User: What surface does this 64-residue minibinder cover on its target, a nucleoside triphosphate pyrophosphatase from Pleomorphochaeta sp.?

Target: MKNIILASNSKARLKLLKDNGFNVQVKATNIEEISDEKEPGKLVEDLANQKLQACLSTLDKPINSIVLAADTMLFYKNELIGKAKDKKEAYQTLKKLSNNQHQIYSSYAIYLPDNTLKSGYESVDVYFKNLSDLTIMHYLDNNEWIGAAGSYRIQGEGRSLVKQINGDFNVAVGLPLMSISDLIKLT

Starting binder: MLYLYGYKSKEYKDKDGNVLATRERRRYRYRDENGELKEKTKFTYTFPDFSMEYLSKNPEYFIL

Predicted complex (target, then binder):
């Protein structure tokens, strides 16, 4: 069983890794998320690399563990959709996404014990149902939206907002898990 | 051009046989800009219309 240091406080990413047979130690670092990248995939990949480097700088050398960082962002018509500050913003976000398509990008940045550094990203298309105002308000009453990009979580009641996903479902959760697993098998 | 050469469908079910999601896997062949044969796999997930109450009581059903 392979051990992973996860540079993320995401409970969804932790659960994905544990459910796939990894022993996980969480060691997240706080970084200011600043990037000059304009393309969604490059942006999330750059941020994952920054998180990885910050985590690596906190570890005693030599580093004998796999270290994994990730980033996840949601884009609608090339606009980054972040976390809502309050319920009014969350409502406006879900109203915008209703009966529309948006994209979720998830990246990885990984350090392997042979000193290999790799990174990449994948994306998915997410199609929302046509949401009534009552459905939106009902969803927002349960606080699940707080802290979530796009004001919903696919791993909970937010699944009820979604009609269809094109791509790897784990990307929508927060990790391009197939790419990560392939890299780890090679070590 | 993407040429479809493989298709499979899988239903994810709970312990009582209820369908939680349907995953379709499509496999394509294409030639890249250098004329080399490449392959691509695409997934589509379609979800039944479960209530919010059902989903909140069965969070383990979203591990696919």
């Amino acid at each position: 069983m392979k051990n992973i240091i996860l540079a993320s406080n995401s409970k969804a990413r932790l659960k994905l890794l544990k459910d796939n047979g990894f022993n996980v130690q969480v060691k997240a670092t706080n970084i200011e998320e600043i990037s000059d990248e304009k393309e969604p995939g490059k942006l999330v990949e750059d941020l994952a690399n920054q998180k990885l480097q910050a985590c690596l700088s906190t570890l005693d050398k030599p580093i004998n563990s796999i270290v994994l960082a990730a980033d996840t962002m949601l884009f609608y018509k090339n606009e980054l959709i972040g976390k809502a500050k309050d319920k009014k913003e969350a409502y406006q976000t879900l109203k915008k996404l209703s009966n529309n398509q948006h994209q979720i990008y998830s990246s990885y940045a990984i350090y392997l014990p042979d000193n290999t550094l790799k990174s990449g990203y994948e994306s998915v298309d997410v199609y929302f149902k046509n949401l009534s105002d009552l459905t939106i308000m009902h969803y927002l009453d349960n606080n699940e939206w707080i802290g979530a990009a796009g004001s919903y979580r696919i791993q909970g009641e937010g699944r009820s907002l979604v009609k269809q996903i094109n791509g790897d479902f784990n990307v929508a959760v927060g990790l391009p898990l197939m790419s990560i697993s392939d890299l780890i098998k090679l070590t | 051009m993407l040429y479809l050469y493989g298709y499979k469908s899988k239903e994810y079910k709970d312990k009582d046989g209820n369908v939680l999601a349907t995953r379709e896997r499509r496999r394509y062949r294409y030639r890249d800009e250098n004329g080399e044969l490449k392959e691509k796999t695409k997934f589509t997930y379609t979800f039944p219309d479960f209530s919010m109450e059902y989903l909140s009581k069965n969070p383990e059903y979203f591990i696919l």

Advisor: It covers the target strand from K163 to N166 and the neighbouring loops and helices. The binder's third strand pairs with that stretch, its helix lies against target H138, Y139 and E157, and its tail reaches target K15 and F169. All structures and binding outcomes here are computed, not measured. Each mutant is built on the best design so far, the template.

User: Binder T44 touches target Q164 and hydrogen-bonds to N166. Would skipping T to I at position 44 mean missing a better binder?

Advisor: No, predicted binding is about the same, so the template stays. Isoleucine keeps the contact with target Q164 but lacks the hydroxyl for the hydrogen bond, which seems dispensable.

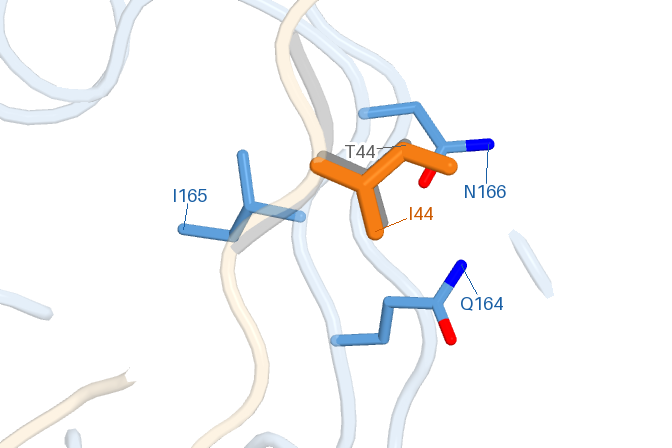
T to I at position 44 beside target Q164, I165 and N166, with the old side chain gray, the new orange and target residues blue. The close-ups each come from a single predicted structure, whose polar contacts are dashed; a bond that most other predictions lack is treated as absent in the text.

User: In the binder's tail, F62 rests on target Q155. Does F to V at position 62 bind more tightly?

Advisor: Yes, it is predicted to, and it becomes the template. Valine touches target Q155 and G156, and its backbone hydrogen-bonds to R159. The smaller side chain may let the tail settle closer.

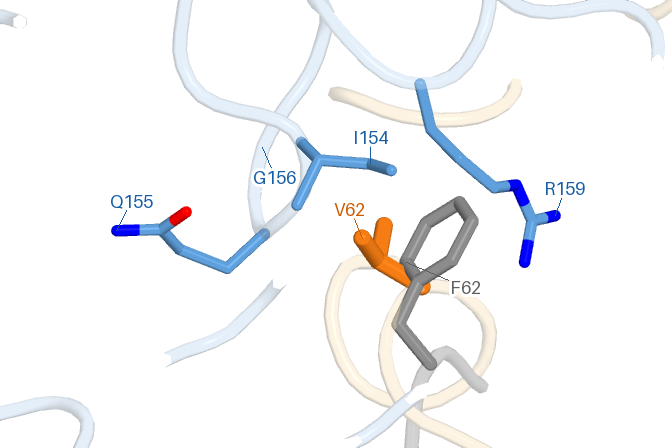
F to V at position 62, with target I154, Q155, G156 and R159.

User: Binder F50, in a loop, only grazes target K129, R159 and S160. Is binding enhanced by F to I at position 50?

Advisor: Yes, modelled binding is enhanced, and the swap carries forward. Isoleucine grazes the same residues, while binder L20 gains a backbone hydrogen bond to target R159 and binder I63 regains contact with target K15. The benefit may be indirect.

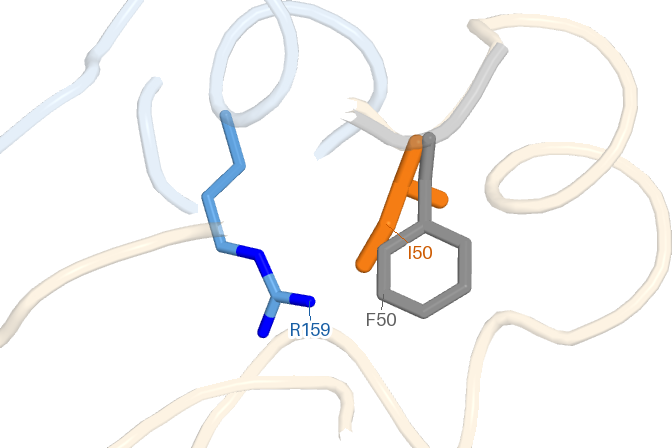
F to I at position 50, with target R159.

User: Binder L64 lies against target F169. Is L to F at position 64 predicted to bind more strongly?

Advisor: No, it appears comparable, so leucine stays. The ring still meets target F169. Binder V62 gains packing against target R159, perhaps offsetting the loss of binder L20's bond and I63's contact with target K15.

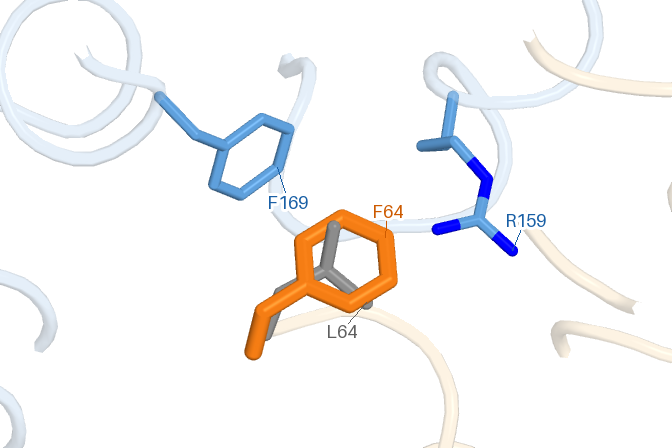
L to F at position 64, with target R159 and F169.

User: Binder Y61 bonds through its backbone to target R159, and binder I63 touches target K15 and Q155. Would passing over Y to D at position 61 with I to G at position 63 forfeit a better binder?

Advisor: No, drop the pair; predicted binding falls sharply. Aspartate forms a salt bridge with target K15, but glycine makes no lasting contact, and hydrogen bonds to target R159 and H138 disappear. Lost packing and a floppier tail could explain it, though neither swap is isolated.

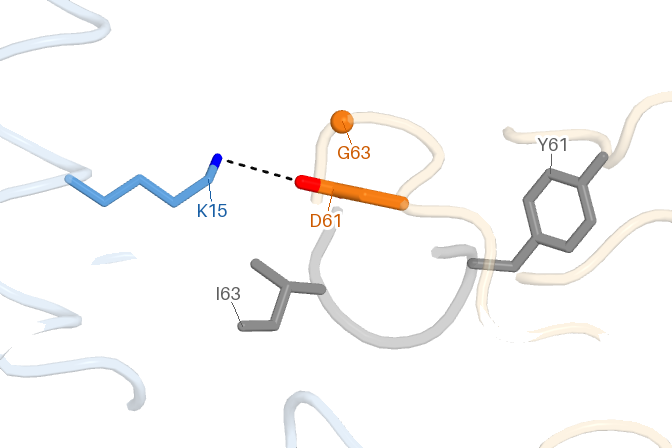
Y to D at position 61 and I to G at position 63 near target K15, with the old binder laid onto the new pose.

User: Back at binder L64, against target F169, does L to M at position 64 bind more tightly?

Advisor: No, computed binding is essentially unchanged, and the template stands. Methionine also reaches target F169, suggesting that various hydrophobic side chains serve. Binder L20's bond and I63's contact with target K15 are again lost.

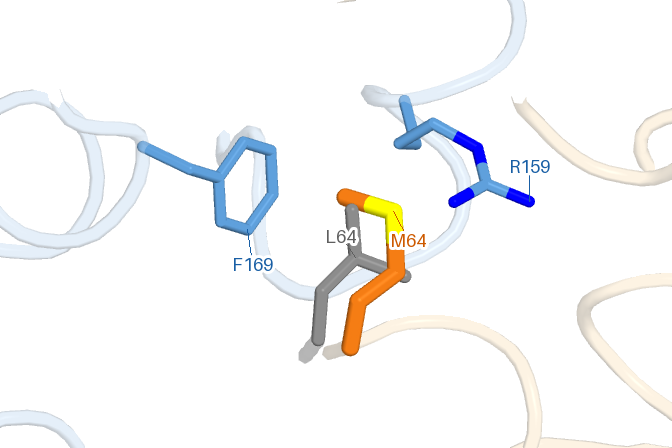
L to M at position 64, with target R159 and F169.

User: Binder Y45 pairs backbones with target I165 and leans on D168 and F169. Does Y to H at position 45 enhance binding?

Advisor: No, predicted binding is greatly diminished, so tyrosine stays. Histidine keeps the pairing and the target F169 contact, and bonds to the backbone of G167. However, it loses target D168, and binder I63 leaves target K15. A smaller, more polar ring probably covers this patch poorly.

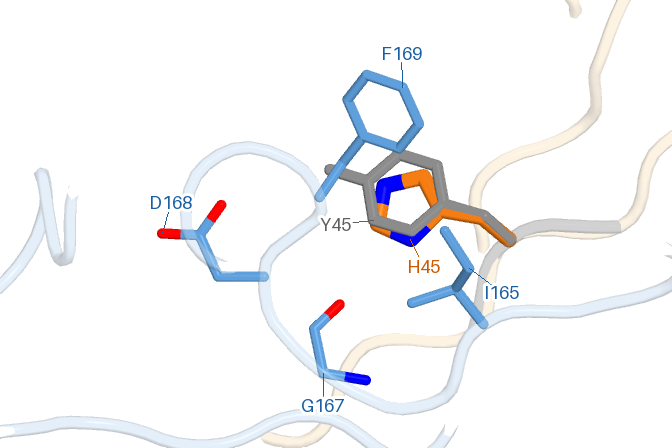
Y to H at position 45, with target I165, G167, D168 and F169.

User: Binder M52, in the helix, touches target H138, Y139 and E157. Is M to I at position 52, together with Y to E at position 45, predicted to bind more strongly?

Advisor: No, it appears far weaker, and neither is kept. Isoleucine retains methionine's partners, while glutamate keeps target I165 and F169 but loses D168. A negative charge near that aspartate is a plausible cause, though position 52 may contribute.

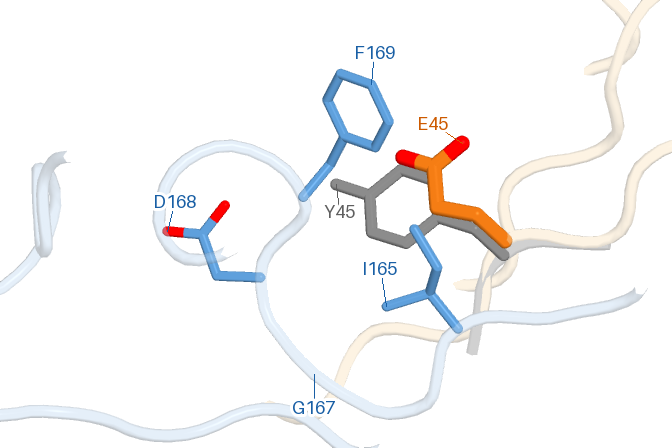
Y to E at position 45, with target I165, G167, D168 and F169.

User: Binder L55, in the helix, meets target E157, R159 and S160, while binder I63 meets target K15 and Q155. Would skipping L to F at position 55 with I to M at position 63 mean missing a better binder?

Advisor: Yes, predicted binding improves, making this the template. Phenylalanine rests on target R159 and S160, and methionine reaches target L16 and V173 as well as Q155. Binder Y45 and F47 add packing along the target strand, and binder I50 gains a backbone bond to target K129, although binder M52 loses target E157. Methionine's flexible reach may suit that hydrophobic spot, but neither swap can be credited alone.

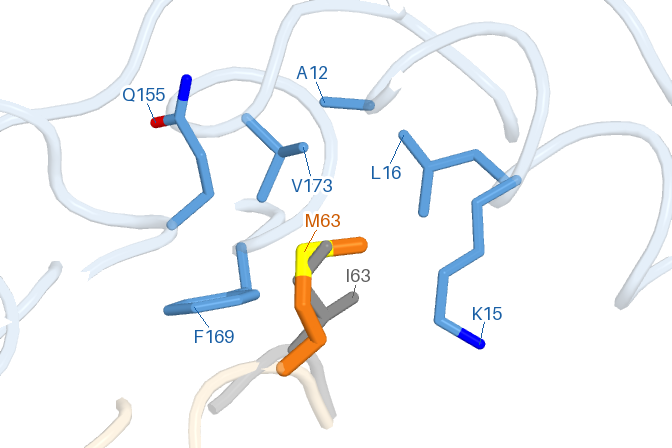
I to M at position 63, with target K15, L16, Q155 and V173 among the residues drawn.

User: Binder T46, on the third strand, just brushes target K163. Does T to K at position 46 bind more tightly?

Advisor: No, modelled binding is essentially unchanged, so threonine stays. Lysine lies against target Q164, which apparently adds little.

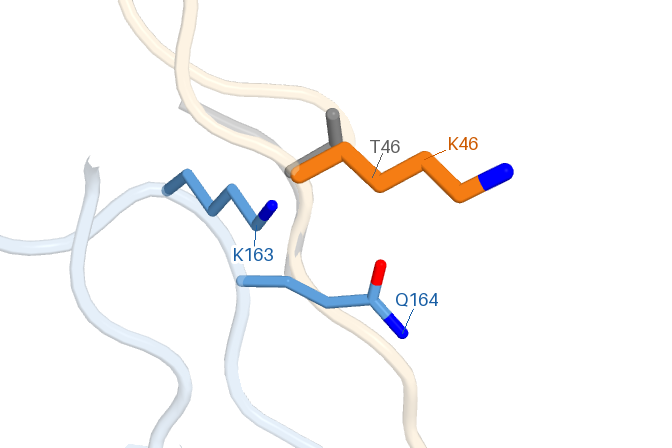
T to K at position 46, with target K163 and Q164.

User: Binder S56, in the helix, touches and hydrogen-bonds to target E157. Is binding enhanced by S to K at position 56?

Advisor: No, it is predicted to be essentially unaltered, and serine remains. Lysine touches target E157 but loses the hydrogen bond and forms no salt bridge. Nearby opposite charges need not pair.

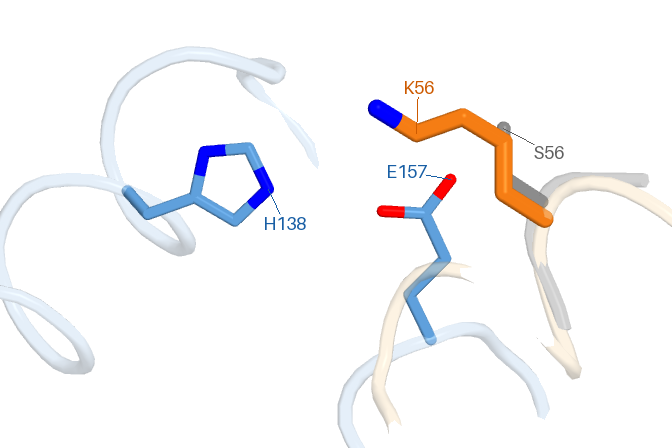
S to K at position 56, with target H138 and E157.

User: Binder V62 sits on target Q155 and G156 and bonds to R159. Is V to L at position 62 predicted to bind more strongly?

Advisor: No, it appears weaker, so valine stays. Leucine keeps target G156 and the backbone bond but loses Q155, and binder Y45, I50 and S56 also shed contacts. Since phenylalanine trails valine too, this site probably prefers a compact side chain.

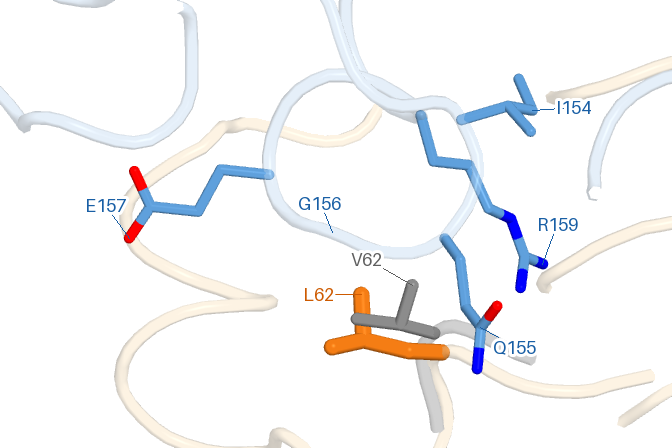
V to L at position 62, with target I154, Q155, G156, E157 and R159.

User: Binder L64 still touches target F169 in this template. Would omitting L to F at position 64 now overlook a better binder?

Advisor: No, predicted binding is again about the same, and leucine stays. Phenylalanine keeps that contact. Binder V62 and M63 gain packing while Y45 and F47 lose some, possibly an even trade.

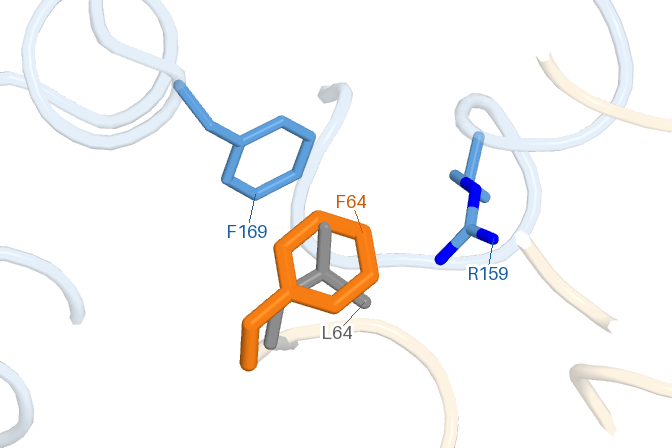
L to F at position 64, beside target R159 and F169.

User: Binder L20, on the second strand, bonds through its backbone to target R159. Binder F47 pairs with target K163 and nestles among R159, V162 to I165, and F169. Does L to R at position 20 with F to H at position 47 bind more tightly?

Advisor: No, predicted binding is far weaker, and both are discarded. The mutant has no reliable pose from which to read contacts. Losing hydrophobic bulk or placing a positive charge near target R159 could each hurt.

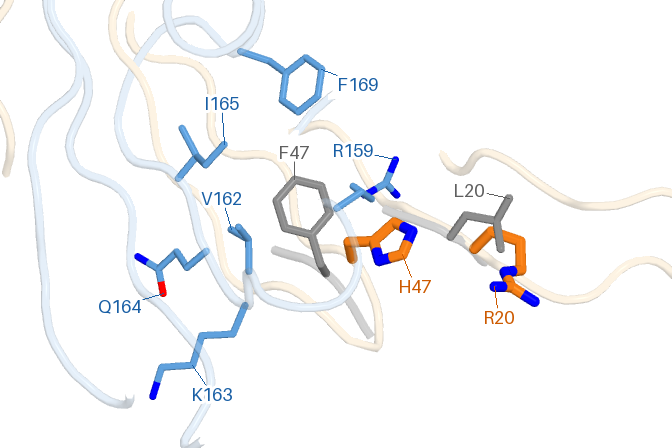
L to R at position 20 and F to H at position 47, laid onto the earlier design's pose, with target R159, V162 to I165, and F169.

User: Binder S51, in the loop before the helix, scarcely contacts target S160. Does S to A at position 51 enhance binding?

Advisor: No, computed binding drops steeply, so serine stays. Alanine has no stable target contact, and the interface rearranges: binder T44, M52 and P59 gain contacts, while L20 and I50 lose their backbone bonds and F47 loses some packing. Serine's own contacts don't explain this; its hydroxyl may help shape the loop.

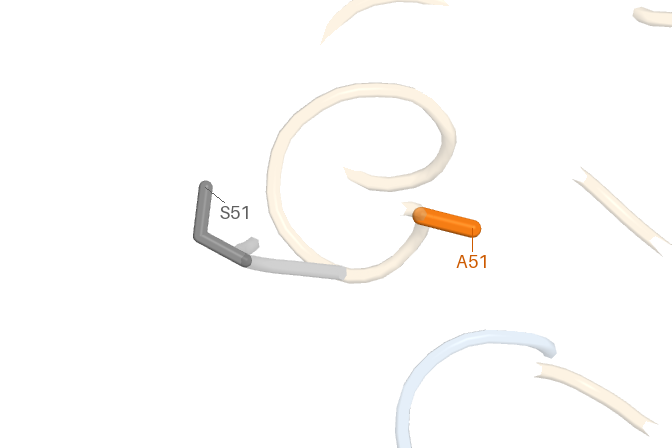
S to A at position 51, with the old binder laid onto the new pose and no target residue close enough to draw.

User: Returning to binder L20 and its backbone bond to target R159, is L to D at position 20 predicted to bind more strongly?

Advisor: No, it appears far weaker, and leucine stays. No trustworthy pose emerges. Mutants carrying either charge here fare badly, so leucine's hydrophobic side chain may support the binder's fold.

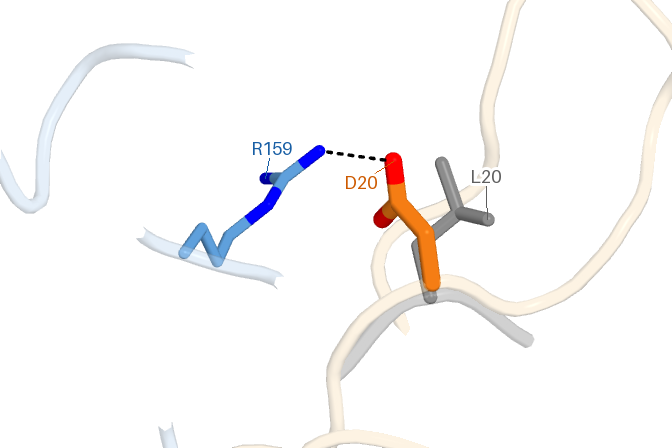
L to D at position 20, with target R159.

User: Which design comes out best, and what does this target want?

Advisor: The best carries F to I at position 50, L to F at 55, F to V at 62 and I to M at 63. It is predicted to bind far better than the start, with a confidently modelled interface.

Final binder: MLYLYGYKSKEYKDKDGNVLATRERRRYRYRDENGELKEKTKFTYTFPDISMEYFSKNPEYVML

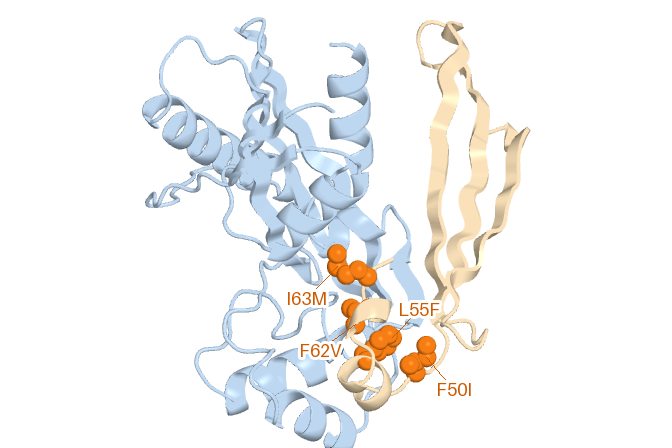
The whole final complex, with the target pale blue, the binder pale orange and side chains that differ from the start as orange spheres.

The predictions favor a binder strand paired with the target backbone, with aromatic F43 on target M178 and aromatic Y45 and F47 around target I165 and F169. Binder D49 supplies a salt bridge to target K129, and hydrophobic binder M52 and F55 cover the target helices. In the tail, they favor compact valine at 62 and methionine at 63, the latter seen only alongside F55, while 64 accepts leucine, methionine or phenylalanine.

They also favor binder L20, I50 and S51, despite little direct side-chain contact. The swaps at 44, 46 and 56 make little difference. The changes to avoid are charge at 20, histidine at 45, alanine at 51 and extra bulk at 62. Glutamate at 45, histidine at 47, isoleucine at 52, aspartate at 61 and glycine at 63 are suspect, but only from paired swaps.